Side-chain swaps in a minibinder against an insect CUB domain-containing protein

The site on this CUB domain-containing protein from Endopterygota posed a problem of mixed chemistry. Its strands and loops set leucine, isoleucine, valine and proline among charged side chains and exposed backbone, so a binder had to cover nonpolar surface without stranding polar groups. All structures and outcomes below came from prediction, and none from experiment.

Target sequence: MQNAMQRIFETDGQLMPNKMCDYQFVSSQFTLQHGRFYSPRYPSSYPENIRCSYQFRARSKERIRLVFEELALEKGDISCLNRADLIKVHDGNDPSQPTIAVLCNEDSEVEVLSTGPDLYVDFVANSKWPGKGFKATFQFQPIDDNLAEPDKVVPGAVTGTSKHSLIGPAVSATSE

Starting binder: QQAFFFPRENSRDYRLYVRAQRRVVRYQRQLLAQGMSEEEAFRKYQRLYRKFLRRLRRLIRRRQ

Modelled complex:
């Protein structure tokens, strides 16, 4: 009984062939709909000069929610975009897609939500003083569009008779 | 979980959040396609997203 209760810090995705820390998480009827992922060597400090990717691919009627429960990267004073150790989150399936979060320094309970079925996490560690890294959860969330009545969403610009769409365009994503 | 509480999954507020986020990301994608740097496009995204989160958080507090 006691041996079955031992916890292990293992990333729940599939390690890509011939890769050290590049993972793919694919939603299907045969895969976990939620799980965990970690920086290399977590809970020990991550290695210097490493780059890991965590690539999430949901089904077309799903999105991805991430929660970085613990984040402890090398600390500094400059913008996260220019840090030697950082995490970039791209809303899509590759790093050319829009960046919707850039994480650095220390933080906890940072949530990031994709707008669609793909999310790409890029962890870059180039500093001389690696931190503890991160532990995070992921969840493939079904969209309730198969049960919801569709409403047209309009950003308050003149589009005729729409009265349900004035939620405004003012949204900014950040995790710092 | 200091600055923001996400609306309940699949709630009306959650759907509003997602639709608004999609619009801001679509805008960001257009800016990148027009040649804007990743950094500048991300800063514009952040500004709009923060404004939306403050508005949404206020609406949620008023209802309950």
């Amino acid at each position: 009984m006691q041996n079955a209760m031992q916890r292990i810090f293992e990333t729940d995705g599939q390690l890509m062939p011939n890769k050290m820390c590049d993972y793919q998480f694919v939603s299907s009827q045969f895969t976990l709909q939620h799980g965990r992922f970690y920086s290399p060597r977590y809970p020990s400090s991550y290695p210097e000069n490493i780059r890991c990717s965590y690539q999430f691919r949901a089904r077309s009627k799903e999105r991805i929610r991430l929660v970085f429960e613990e984040l402890a990267l090398e600390k500094g004073d400059i913008s996260c975009l220019n840090r030697a150790d950082l995490i970039k989150v791209h809303d899509g399936n590759d790093p050319s897609q829009p960046t919707i979060a850039v994480l650095c320094n220390e933080d906890s309970e940072v949530e990031v939500l994709s707008t669609g079925p793909d999310l790409y996490v890029d962890f870059v560690a180039n500093s001389k003083w690696p931190g503890k890294g991160f532990k995070a959860t992921f969840q493939f969330q079904p969209i309730d569009d198969n049960l919801a009545e569709p409403d047209k969403v309009v950003p308050g610009a003149v589009t005729g008779t729409s009265k349900h769409s004035l939620i405004g365009p003012a949204v900014s994503a950040t995790s710092e | 979980q200091q600055a923001f509480f996400f609306p309940r999954e699949n709630s009306r507020d959650y759907r509003l959040y997602v639709r608004a986020q999609r619009r801001v990301v679509r805008y960001q994608r257009q800016l990148l396609a027009q040649g804007m740097s990743e950094e500048e496009a991300f800063r514009k995204y952040q500004r709009l997203y923060r404004k939306f989160l403050r508005r949404l958080r206020r609406l949620i507090r008023r209802r309950q």

The 64-residue binder comprised an N-terminal loop and two helices. Each variant was made from the running best, initially this starting design.

1. The L59R swap changed a residue in the binder's second helix that had no stable target contact. Predicted affinity was maintained, and the starting design stayed. The pose shifted, but the arginine also found no partner, which probably explained why the added charge mattered little.

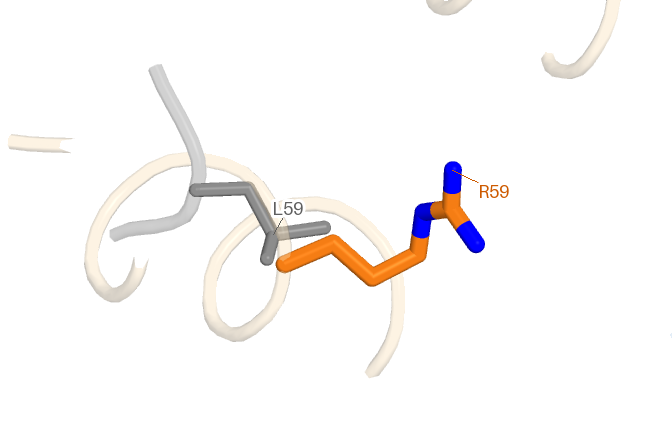
L59R, with no target residue near enough to draw; close-ups show the old side chain in gray, the new in orange and target residues in blue. These views use one predicted model apiece and draw its polar contacts as dashes; the text counts only contacts that most of the models share.

2. L16I replaced a first-helix leucine that made no lasting contact. Grafting it onto the running best left the modelled grip unchanged, and it was not kept. The isoleucine was equally unengaged, and a new salt bridge from binder Arg22 to target Asp145 brought no evident benefit.

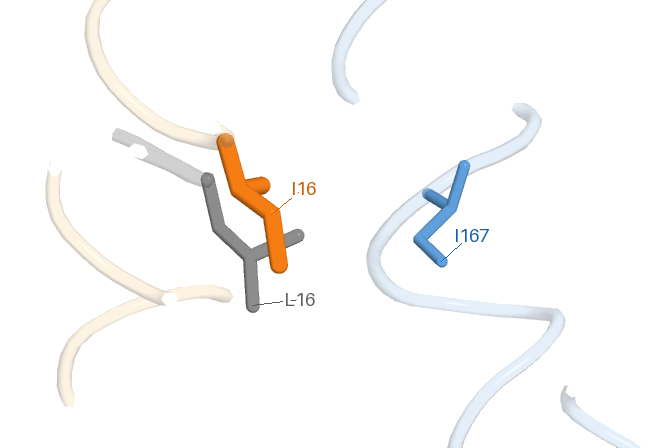
L16I, shown with target Ile167.

3. F6I altered the binder's loop, where phenylalanine had packed against target Glu111. The prediction was a probable improvement, and this variant became the running best. Ile6 touched both Glu111 and Leu113 of the target, suggesting that a compact, branched side chain fitted these strand residues better than a ring. As the pose adjusted, binder Arg22 paired with target Asp145, and binder Glu9 lost its hydrogen bond to target Gln139.

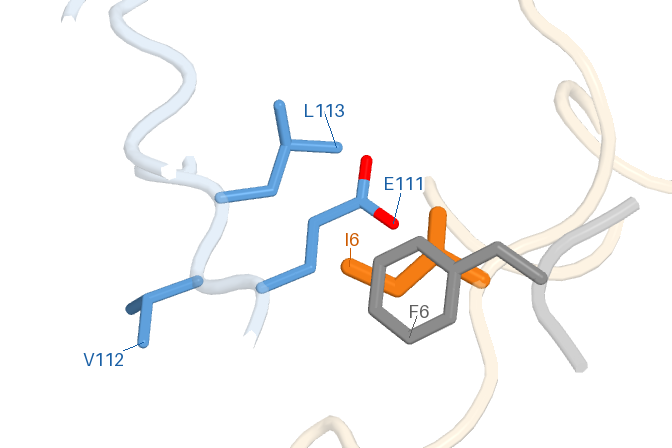
F6I with target Glu111, Val112 and Leu113, the old binder overlaid on the new pose.

4. F42Y, R62E and R63K were combined in the second helix. Binder Phe42 had lain against target Leu81 and Thr99 through Val102, while neither arginine had a steady partner. If tested, the variant would be expected to come out level with the running best, and it was set aside. Tyr42 preserved the packing and added a hydrogen bond to the backbone of target Val102, perhaps only repaying the cost of taking a hydroxyl out of water. The other new residues remained free.

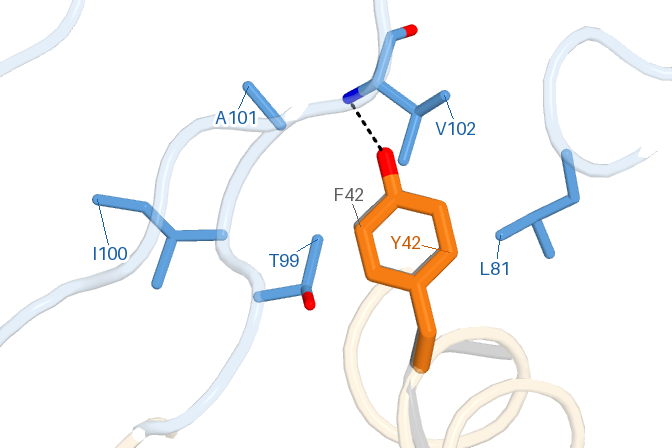
F42Y with target Leu81 and Thr99 through Val102, the old binder overlaid on the new pose.

5. Q21N was made together with L59R and R63S. Of the original residues, only first-helix Gln21 had engaged the target, hydrogen-bonding to the Leu113 backbone and packing against Thr115. The variant was predicted to bind far less strongly than the running best and was discarded. Asn21 merely grazed those residues, and binder Arg15 lost its salt bridge to target Asp144. Since binder positions 59 and 63 had tolerated earlier changes, the short, polar asparagine was the likeliest cause, although it was not isolated.

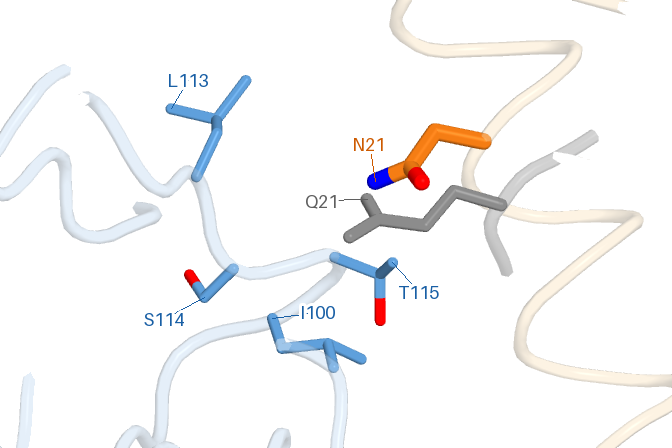
Q21N with target Ile100, Leu113, Ser114 and Thr115.

6. R62L removed an unpartnered charge near the binder's C-terminus. Computed affinity held steady, and the running best was retained. Like arginine and glutamate before it, leucine formed no persistent contact here, so the position appeared to lie outside the interface.

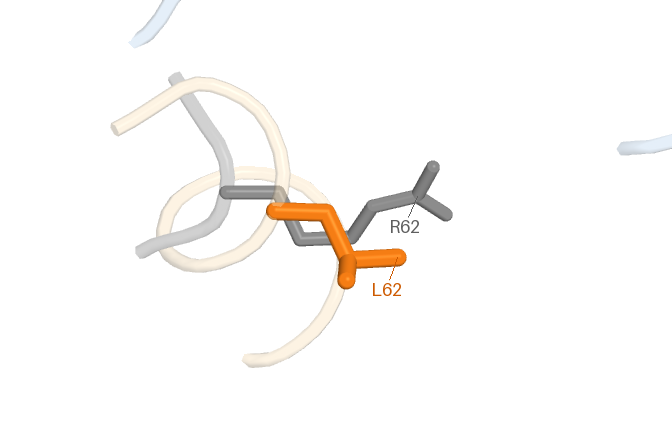
R62L, the old binder overlaid on the new pose, with no target residue close enough to draw.

7. A3I, Q21R and R29L came next. Binder Ala3 had been unengaged, Gln21 had met target Leu113 and Thr115, and Arg29 had packed on target Pro98 while hydrogen-bonding to Gln97 and the Asp91 backbone. Grafting in these swaps greatly loosened the predicted grip, and they were dropped. No reliable pose emerged, so the new contacts were unknown. Leucine could not supply the hydrogen bonds of Arg29, and a long cation at position 21 may have fitted poorly near target Arg63; either could have contributed.

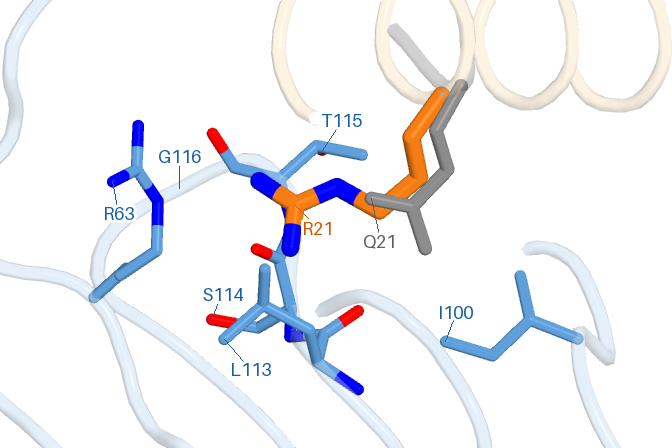
Q21R with target Arg63, Ile100 and Leu113 through Gly116, the variant overlaid on the earlier pose.

8. F5K, Q21L and F42Y were introduced together. Binder Phe5 had lacked a stable contact, Gln21 had met target Leu113 and Thr115, and Phe42 had covered target Leu81 and Thr99 through Val102. The model indicated a probable improvement, and all three swaps entered the running best. Leu21 packed on target Leu113 and Thr115, Tyr42 again bonded to the target Val102 backbone, and Lys5 brushed target Glu111. Binder Ile6 and Tyr45 gained hydrogen bonds to target Glu111 and Ile100, respectively, while binder Arg22 lost its salt bridge. Nonpolar packing at position 21 plausibly outweighed the glutamine's hydrogen bond, but no swap could be credited alone.

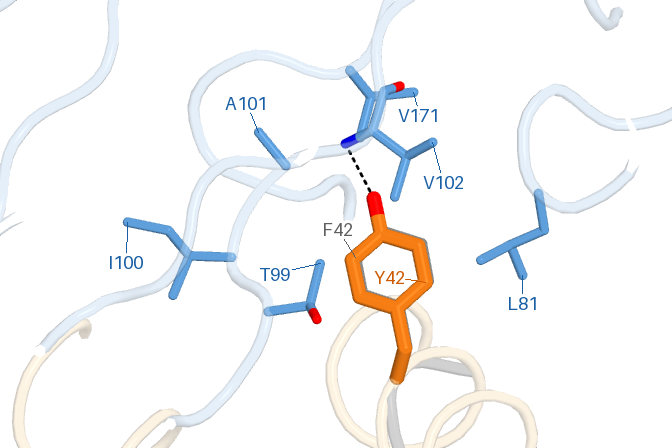
F42Y with target Leu81, Thr99 through Val102 and Val171, the old binder overlaid on the new pose.

9. R23S shortened a first-helix residue that had no regular partner. The variant would be expected to test level with the running best, and it was not adopted. Serine also stayed clear of the target. Binder Arg29 lost its hydrogen bond to target Gln97, which suggested that this bond was dispensable.

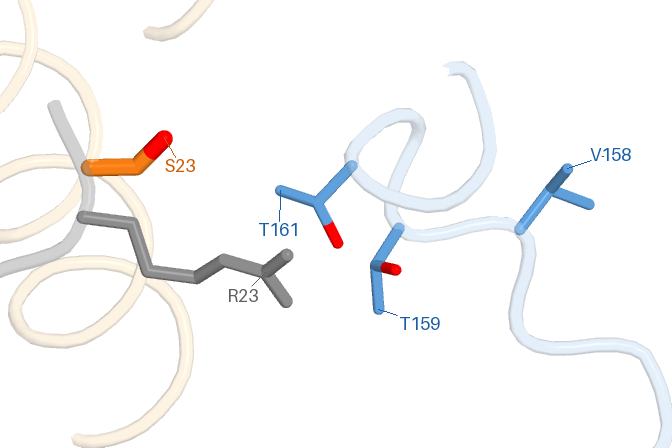
R23S with target Val158, Thr159 and Thr161.

10. R12K exchanged an unengaged arginine early in the first helix. In the model, the variant bound about as strongly as the running best, which stayed in place. Lysine conserved the charge and likewise made no lasting contact.

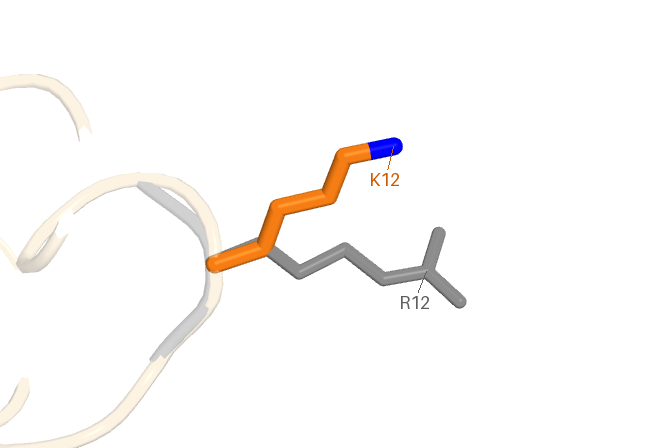
R12K, the old binder overlaid on the new pose, with no target residue in drawing range.

11. A20M enlarged a first-helix residue that had not held any target contact. Predicted affinity was essentially maintained, and the swap was left behind. Despite adjoining binder Leu21, the methionine found nothing to pack against on the target, presumably because neighbors in a helix point in different directions.

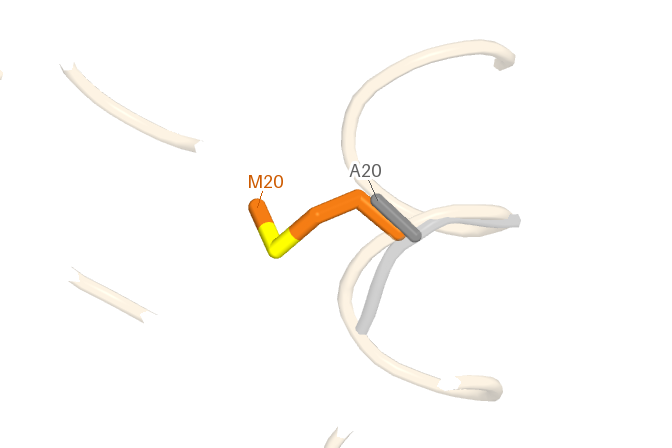
A20M, the old binder overlaid on the new pose, with no target residue near enough to show.

12. L48I changed a second-helix leucine without a stable target partner. Grafting it in left the computed grip much the same, so the running best stood. The branched isomer gained no steady contact either.

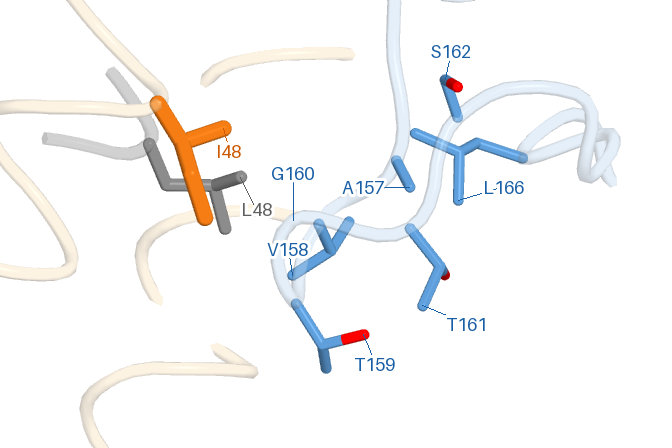
L48I with target Ala157 through Ser162 and Leu166.

13. N10M, K51Q and R55D spanned the loop and second helix. Binder Asn10 had grazed target Asp144, Arg55 had grazed target His164, and Lys51 had been free. The prediction was a probable impairment, and the variant was rejected. None of the replacements engaged the target, and binder Ile6 lost its backbone hydrogen bond to target Glu111. New salt bridges from binder Arg19 and Arg22 to target Glu149 and Asp145 did not compensate. A disturbed loop was one possible cause, but the contacts did not single out a swap.

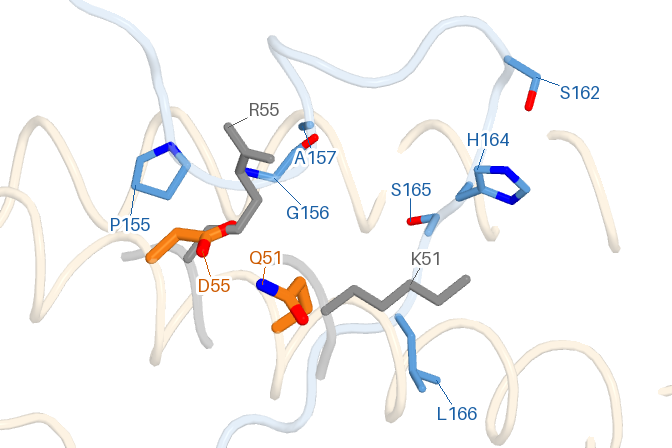
R55D and K51Q with target Pro155 through Ala157, Ser162 and His164 through Leu166.

14. R50T replaced a second-helix arginine that had no consistent contact. If tested, it should by prediction finish level with the running best, and it was not carried forward. Threonine was also unpartnered, so the charge seemed unnecessary.

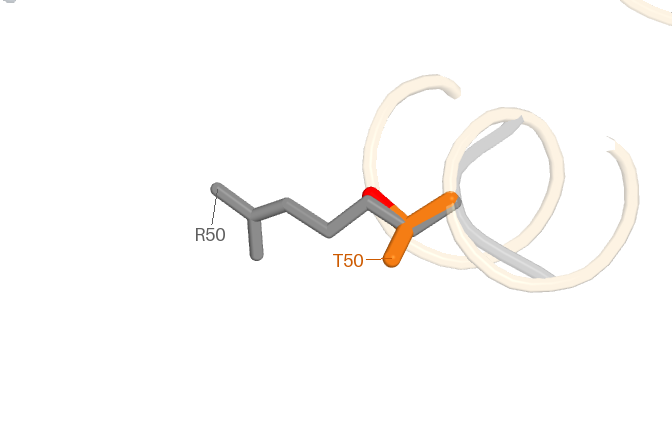
R50T, the old binder overlaid on the new pose, with no target residue close enough to appear.

15. Y14A, Y49P and R55K involved both helices. Binder Tyr14 had packed on target Leu113 and hydrogen-bonded to Gln141, Tyr49 had lacked a steady partner, and Arg55 had just reached target His164. The variant was predicted to engage far less strongly than the running best and was abandoned. The model could not place it with confidence. Alanine removed an interface ring, and proline, having no backbone amide hydrogen, may have broken the second helix; these effects could not be separated.

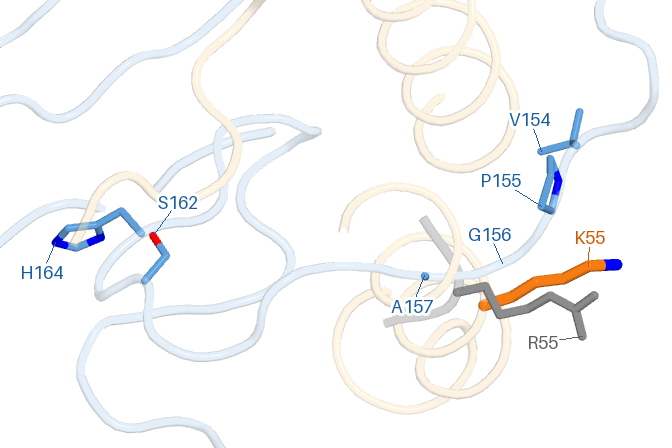
R55K with target Val154 through Ala157, Ser162 and His164.

16. K51S trimmed an unengaged second-helix lysine. Modelled affinity was maintained, and the running best remained. Serine made no stable contact, and a new hydrogen bond from binder Arg23 to the backbone of target Ile167 gave no evident advantage. This tolerance hinted that position 51 was not responsible for the outcome of variant 13.

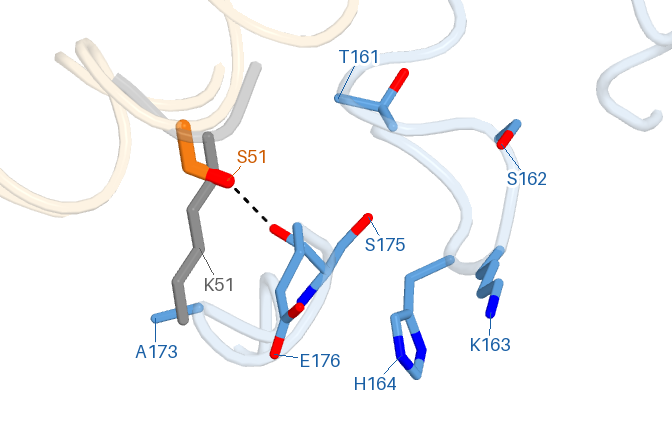
K51S with target Thr161 through His164, Ala173, Ser175 and Glu176.

17. Q28N was combined with Q46L and R50N. First-helix Gln28 had packed on target Pro98 and hydrogen-bonded to the Thr99 backbone, whereas the other two had no firm partners. Grafting in the set left the predicted grip unchanged, and it was not retained. Asn28 preserved both interactions, so a shorter amide apparently sufficed here. Binder Leu46 and Asn50 only skimmed target Ser175 and Val171.

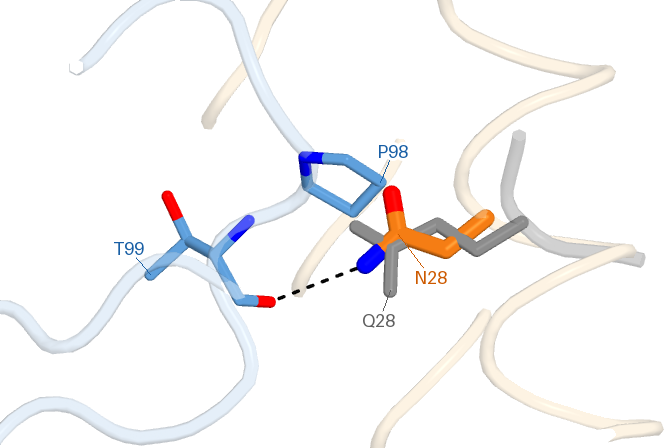
Q28N with target Pro98 and Thr99.

18. R50M again replaced the binder's unpartnered Arg50. The prediction was a probable wash, and the running best was kept. Methionine found no steady contact, and binder Arg43 ceased packing on target Leu81 at no apparent cost.

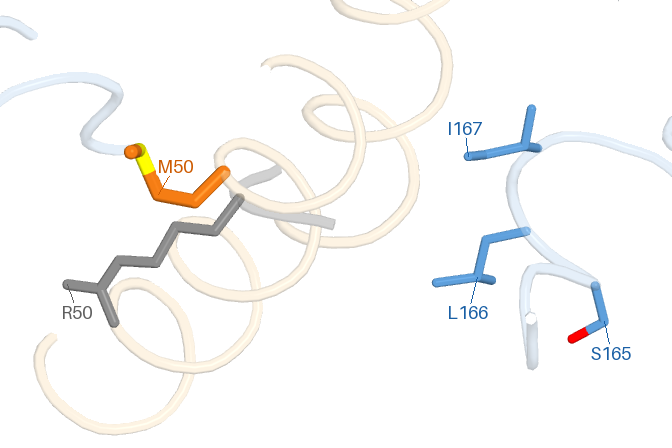
R50M with target Ser165, Leu166 and Ile167.

The best design overall was variant 8, carrying F5K, F6I, Q21L and F42Y. It was predicted to bind far better than the starting design, with a confidently modelled interface.

Final binder: QQAFKIPRENSRDYRLYVRALRRVVRYQRQLLAQGMSEEEAYRKYQRLYRKFLRRLRRLIRRRQ

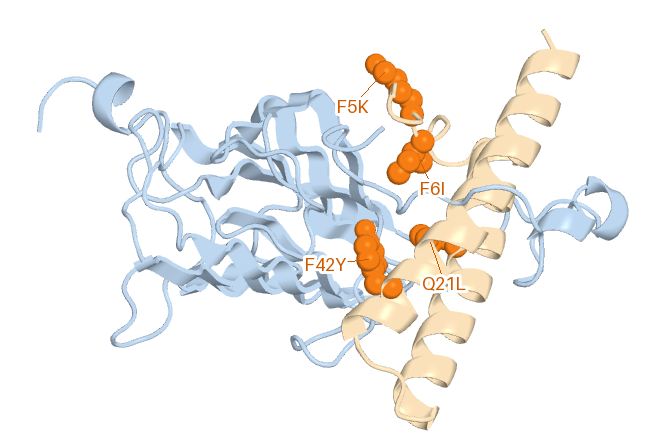
The final complex, with the target pale blue, the binder pale orange and side chains differing from the start as orange spheres.

The predictions favored nonpolar coverage of the target's strands, bordered by hydrogen bonds. Near target Glu111, binder position 6 did better with isoleucine than phenylalanine, the only gain traced to a single swap. Target Leu113 was covered by binder Tyr14, Tyr17 and Leu21. Position 21 appeared to prefer a medium-sized hydrophobic side chain, although that evidence came entirely from combined swaps.

Around target Pro98, the favored design used binder Val25 and Leu32 for packing, an amide at 28 and arginine at 29 for backbone hydrogen bonds, and Glu38 to pair with target Lys88. Aromatic rings at binder positions 42 and 45 covered target Ile100, with either phenylalanine or tyrosine serving at 42. Several of these residues were never varied, so their roles rested on modelled contacts alone.

The predictions argued for caution with asparagine or arginine at binder position 21, removal of Tyr14 or Arg29, and proline within a helix, each of which appeared only in combinations that fared far worse. Extra peripheral salt bridges and single swaps at positions without steady target contact offered little predicted benefit.